The binder covered a patch of a phage major capsid protein from Verrucomicrobiota, made up of the end of one helix, the loop that follows it and the nearby C-terminus of the modelled chain, which may be a single domain. The patch combines small and aliphatic side chains with several glutamates and exposed backbone.

The target sequence was MNPNTLKQIEKDIAALAKTLFKQFAKQAEADGKAFLETTKAQTEEWLQELAAGEISEKNFESLVRGERDLAEMTALKQAGLAQVSIDTFTRGVIDIIVNAALAAI

The binder was a nanobody (VHH) that started as QVQLQESGGGLVQAGGSLRLSCAGSGRDFSKFIMAWFRQAPGKEREFVSSIARKGNYTVYRDSVKGRFTIARDNAANAVYLQMNSLKPEDTAVYYCAAIDRRTGRRYWGQGTQVTVSS

Folding the sequences together gives this model.
Amino acid sequence: MNPNTLKQIEKDIAALAKTLFKQFAKQAEADGKAFLETTKAQTEEWLQELAAGEISEKNFESLVRGERDLAEMTALKQAGLAQVSIDTFTRGVIDIIVNAALAAI
Amino acid sequence: QVQLQESGGGLVQAGGSLRLSCAGSGRDFSKFIMAWFRQAPGKEREFVSSIARKGNYTVYRDSVKGRFTIARDNAANAVYLQMNSLKPEDTAVYYCAAIDRRTGRRYWGQGTQVTVSS
């Protein structure tokens, strides 16, 4: 993904973190950006496959959402946040990534 | 639904250039990913390049990066492939394709022959 798309994703992650976690927003932002960093190379490969017509938009979304299992969210876990809150944030980060990637093409 | 016609193929010496065009009718191109594929005799059709609906995202096969440029003109319902520094291994029939991003459905042109002599 190009640098402008990645910067927009990071901005949206920061905004989501502030919305969901107030005093833990910095921990959430760090965890969300770490998740982006872990997943961005594979997401770009699938975006290229979508752009080449090898997979559908639905397939792309399903593949990217399957990366949820790679989310460590270490800072939020260490801060003692409930797993349901961490899962809500993780889904929100994935939505941000999917929407930004699809919008870029 | 979508009808595609390629043009601009021909015979060229290695190191030369060609510009392929693909003209569409029947439906608005702006809704499709546009792509070029090629097929050499006895080989499977292979991806060459694609360009997103808005023209802001391109994909190239590694062997053509830096030599080929895809572009689109949605107002003209056209897509182009500028091919520079041509090599004999670029010899193939080149096909234009329109790809529905949501479904993956592909619409094909009839192809244009490109022959690169050494």

Residues are numbered sequentially along each chain, not by an antibody scheme. All structures and effects described here were predicted, and none was measured. Each design was built on, and compared with, the best one so far, termed the template.

Judged against the starting template, V59Y in CDR2 conferred diminished predicted binding. The binder's Val59 had only grazed target Gln48 and Ala51, and with tyrosine no reliable complex was obtained. The ring may have been too large to lie against this part of the helix.

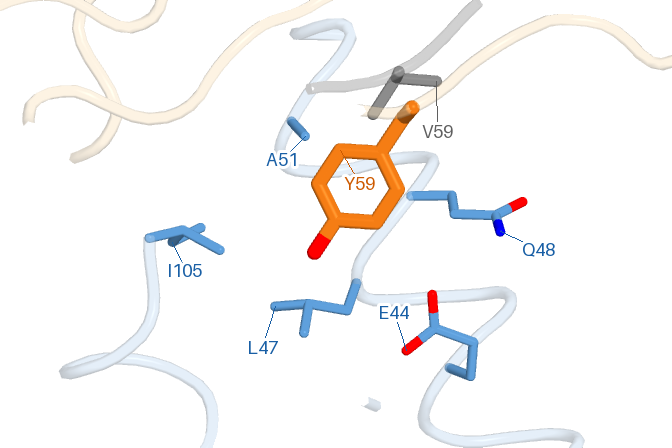
V59Y near target Gln48 and Ala51, with the old side chain in gray, the new one in orange and target residues in blue. In every panel, a dashed line is a polar contact in that particular model; some don't hold up in repeat predictions, and the text doesn't count them.

A change was then made to Tyr57 of CDR2, Y57S, and the predicted outcome was a decline. The tyrosine had hydrogen-bonded to target Glu44 while lying against Leu47, Ala51 and Ile105. Serine, which gave no dependable pose, keeps a hydroxyl but presumably lacked the reach and surface to do either job.

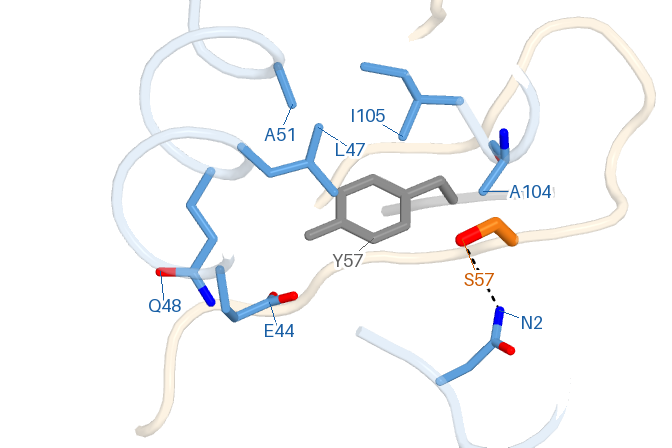
Y57S among target Glu44, Leu47, Ala51 and Ile105.

When Y57I was introduced instead, modelled binding weakened, and the binder again could not be placed with confidence. Isoleucine is hydrophobic but has neither a flat ring nor a hydroxyl for target Glu44, so nonpolar character alone seemed insufficient.

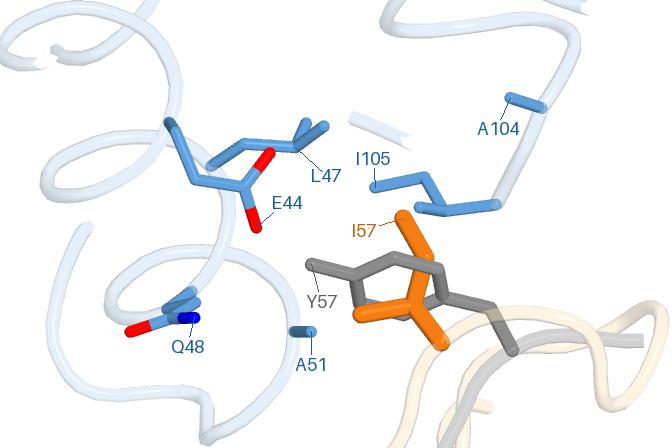
Y57I among target Glu44, Leu47, Ala51 and Ile105.

For I33Y/S50N, the computed verdict was impairment. Both binder positions had addressed target Ala51, Ile33 of CDR1 by packing and Ser50 of CDR2 by a hydrogen bond to its backbone. No convincing pose emerged. The larger residues may have crowded the end of the helix, although their effects could not be separated.

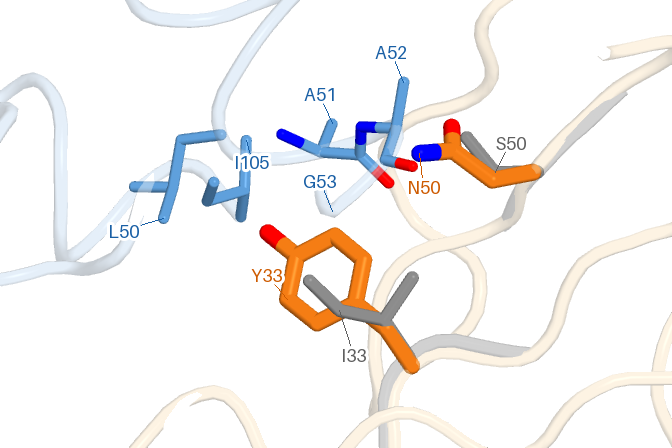
I33Y/S50N laid onto the template's pose, near target Leu50, Ala51 and Ala52.

Relative to the template, G104A in CDR3 conferred improved predicted binding. The glycine had scarcely reached target Ser56, whereas alanine packed against Gly53 and Ile55 in the target's loop. The binder's Ile99 and Arg106 also gained packing and a backbone hydrogen bond, respectively, with target Ala52. In exchange, binder Asn56 lost its bond to the backbone of target Ala104, and binder Arg101 left target Leu50. The added methyl group probably filled a small gap against the loop, and this design became the template.

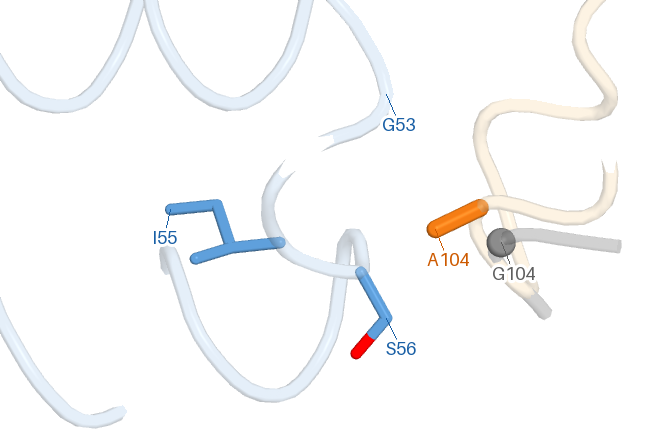
G104A beside target Gly53, Ile55 and Ser56.

With R53H in CDR2, the predicted outcome was a steep decline. The binder's Arg53 had hydrogen-bonded to the backbone of target Ile105, the C-terminal residue, and histidine yielded no trustworthy pose. Being shorter and mostly uncharged, it was probably a poor partner for the oxygens at the chain end.

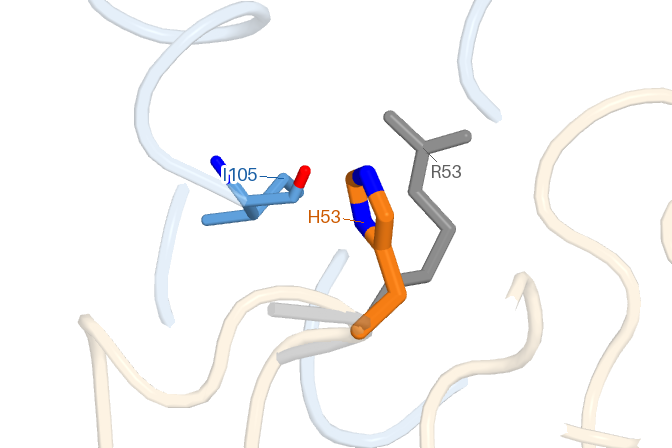
R53H laid onto the template's pose, beside target Ile105.

When R101Y/R105E was introduced into CDR3, modelled binding improved. The binder's Arg101 had formed a salt bridge with target Glu57 and hydrogen bonds to the backbone of Leu102 and Ile105. Tyrosine gave these up but kept the main-chain hydrogen bond with Glu57, and it packed against target Leu50, Glu57, Leu102 and Ile105. Binder Ile33 also reached target Ile105. Position 105 of the binder had no stable contact before or after. A ring plausibly suited this largely nonpolar site, but neither change was tested alone, and both were carried forward.

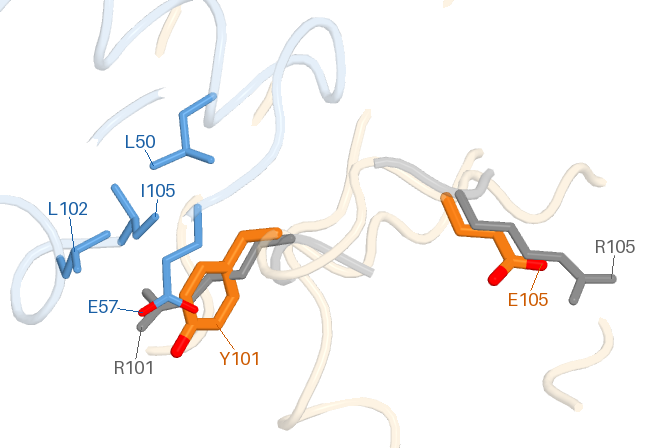
R101Y/R105E, with target Leu50, Glu57, Leu102 and Ile105.

The computed verdict on S50L was severe impairment. Leucine removed the hydroxyl with which the binder's Ser50 had bonded to the backbone of target Ala51, and the complex was no longer confidently modelled. Extra bulk beside an unpartnered backbone group may have compounded the loss.

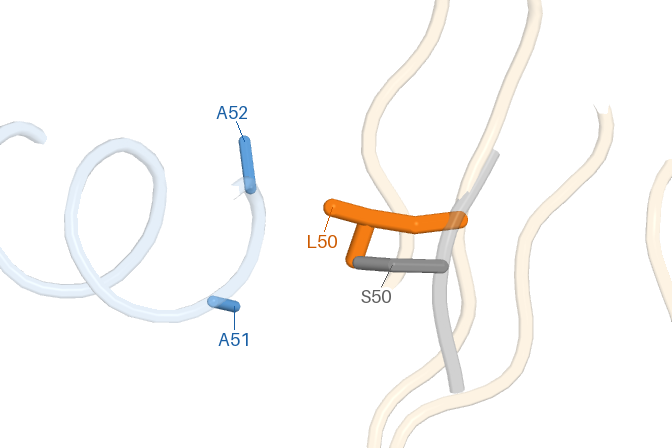
S50L beside target Ala51 and Ala52.

Compared with the template, A104L conferred greatly diminished predicted binding. The binder's Ala104 had rested against target Gly53, Ile55 and Ser56, while leucine gave no reliable pose. The space that accepted a methyl group was apparently too shallow for a larger, branched side chain.

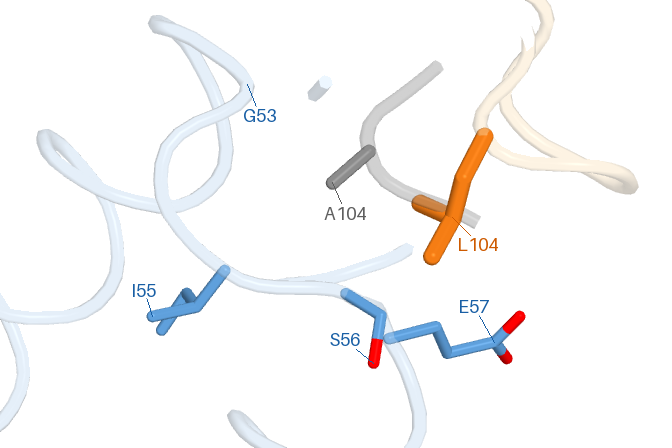
A104L laid onto the template's pose, near target Gly53, Ile55, Ser56 and Glu57.

The paired change Y101W/R106H was made in CDR3, and the predicted outcome was a decline. Tryptophan retained the tyrosine's contacts with target Glu57, Leu102 and Ile105, but not Leu50. Histidine packed on target Gly53 in place of the arginine's hydrogen bond to the Ala52 backbone, and binder Ile99 also lost target Ala52. A new salt bridge from binder Arg102 to target Glu57 evidently did not compensate. The looser hold on the helix end may explain the result, which could not be assigned to either change.

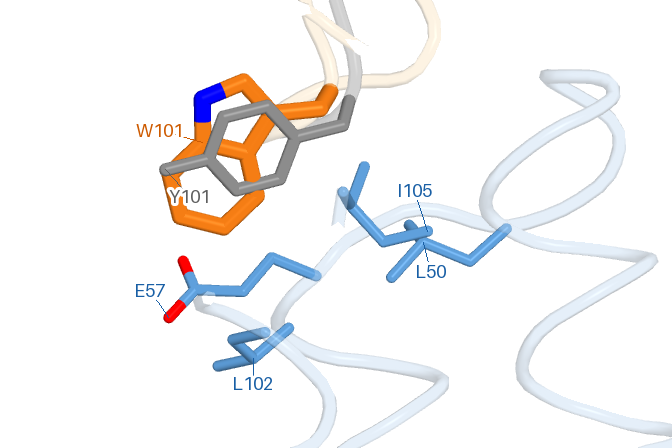
Y101W among target Leu50, Glu57, Leu102 and Ile105.

Once N56L was introduced into CDR2, modelled binding improved, and the design became the template. The binder's Asn56 had only brushed target Asn2 and Ala104, and leucine merely brushed Asn2. These marginal contacts did not explain the gain.

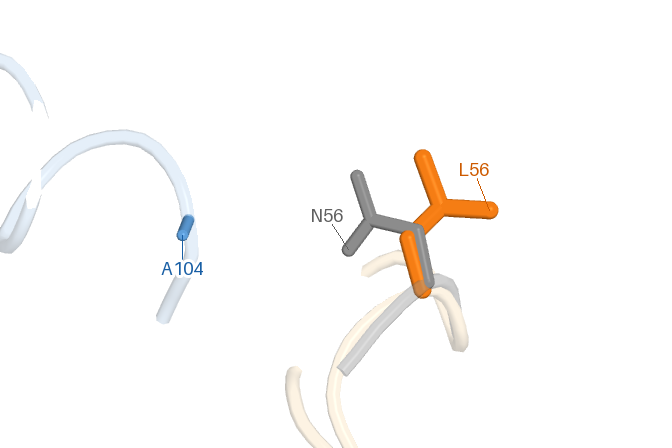
N56L near target Ala104.

For A52G/A104H, the computed verdict was severe impairment. In CDR2, glycine all but lost the contact that the binder's Ala52 had made with target Ile105. In CDR3, histidine lay against target Ile55 and Ser56 rather than Gly53 and Ile55. Binder Ile99 and Arg106 lost their hold on target Ala52, and Ile99 also left Gly53, despite new contacts elsewhere with target Gln48 and Leu102. Histidine may have pushed CDR3 off the loop, consistent with the leucine result, but the glycine could also have contributed.

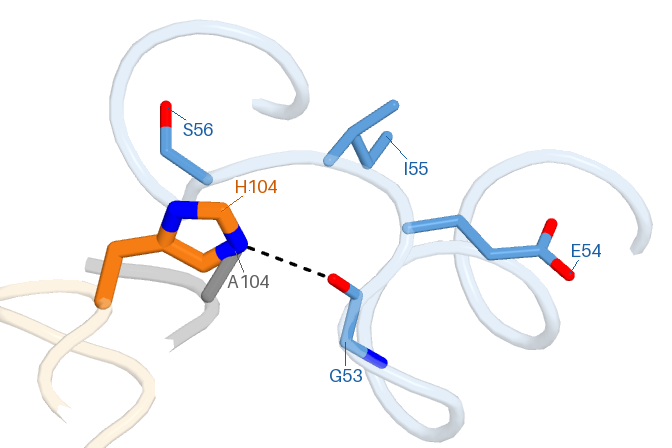
A104H beside target Gly53, Glu54, Ile55 and Ser56.

Set against the template, I33V conferred essentially no change in predicted binding and was not retained. The shorter CDR1 side chain kept target Ala51 but no longer reached Ile105. Meanwhile, binder Tyr101, Arg102 and Arg106 picked up contacts with target Leu50, Glu57 and Gly53, respectively, which may have offset the loss.

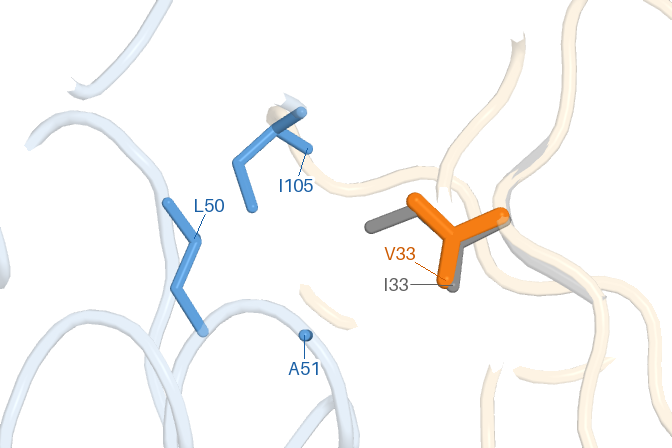
I33V near target Leu50, Ala51 and Ile105.

The change Y57Q was made, and the predicted outcome was a steep decline. Glutamine lost the tyrosine's hydrogen bond to target Glu44 and its packing, and only skimmed target Asn2, Thr5, Leu47 and Ala104. New contacts from binder Arg53 and Tyr101 to target Leu102 did not make up for this. Together with serine and isoleucine, it suggested that the site needed a broad ring bearing a polar tip.

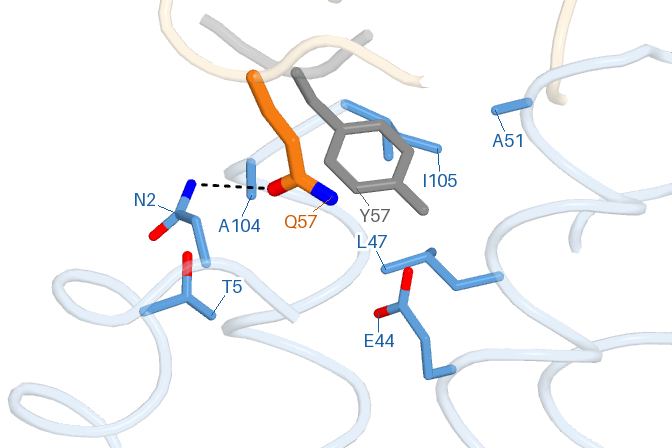
Y57Q among target Asn2, Thr5, Glu44, Leu47, Ala51, Ala104 and Ile105.

When S50G was introduced, modelled binding weakened sharply. The hydrogen bond to the backbone of target Ala51 disappeared, and binder Arg53 and Tyr57 stopped packing on target Ile105 and Ala51, respectively. Since glycine adds no bulk, crowding could not account for every loss at this position, and the serine hydroxyl itself appeared to matter.

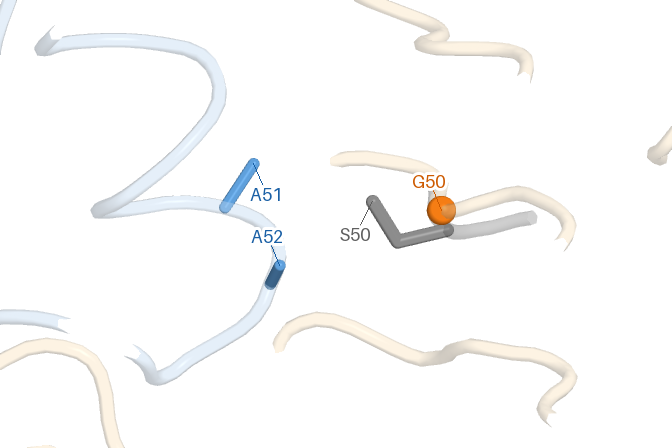
S50G beside target Ala51 and Ala52.

For I33L, the computed verdict was little or no change, and the template was kept. Leucine packed against target Ala51 and Ile105 just as isoleucine had, suggesting that the exact branching mattered little.

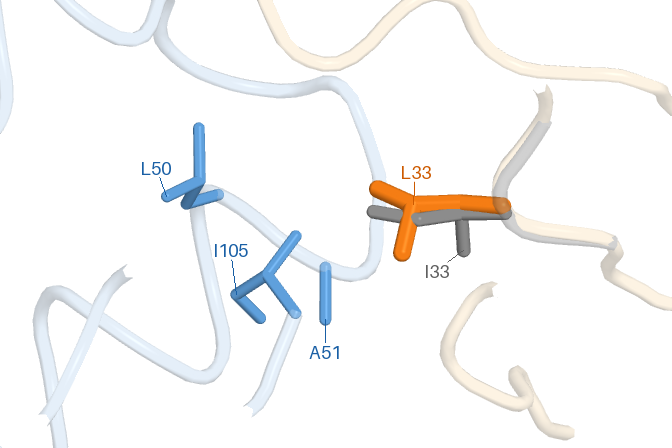
I33L near target Leu50, Ala51 and Ile105.

The best design overall carried N56L/R101Y/G104A/R105E. It had a confidently modelled interface and was predicted to bind far better than the starting nanobody.

Its sequence was QVQLQESGGGLVQAGGSLRLSCAGSGRDFSKFIMAWFRQAPGKEREFVSSIARKGLYTVYRDSVKGRFTIARDNAANAVYLQMNSLKPEDTAVYYCAAIDYRTAERYWGQGTQVTVSS

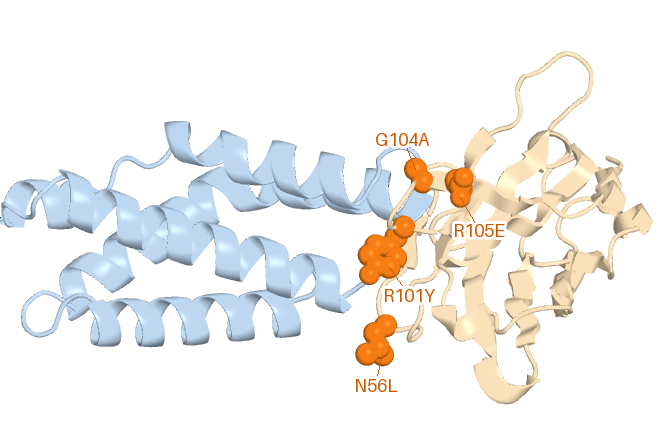
The final complex, with the target in pale blue, the binder in pale orange and the side chains that differ from the start as orange spheres.

Taken together, the predictions favored a binder that gripped the helix end around target Ala51 together with the C-terminal Ile105. In CDR2, they favored a small hydroxyl at position 50 for the Ala51 backbone, arginine at 53 for the chain end, and tyrosine at 57 to cover target Leu47, Ala51 and Ile105 while bonding to Glu44. Leucine was preferred to asparagine at binder position 56, for reasons that remained unclear, and position 33 accepted any of the aliphatic residues tried. In CDR3, they favored alanine at 104 against the target's loop and, as a pair, tyrosine at 101 with glutamate at 105, while binder Ile99 and Arg106 held target Ala52. They argued against replacing the binder's Ser50, Arg53 or Tyr57, and against bulky side chains at its positions 59 and 104.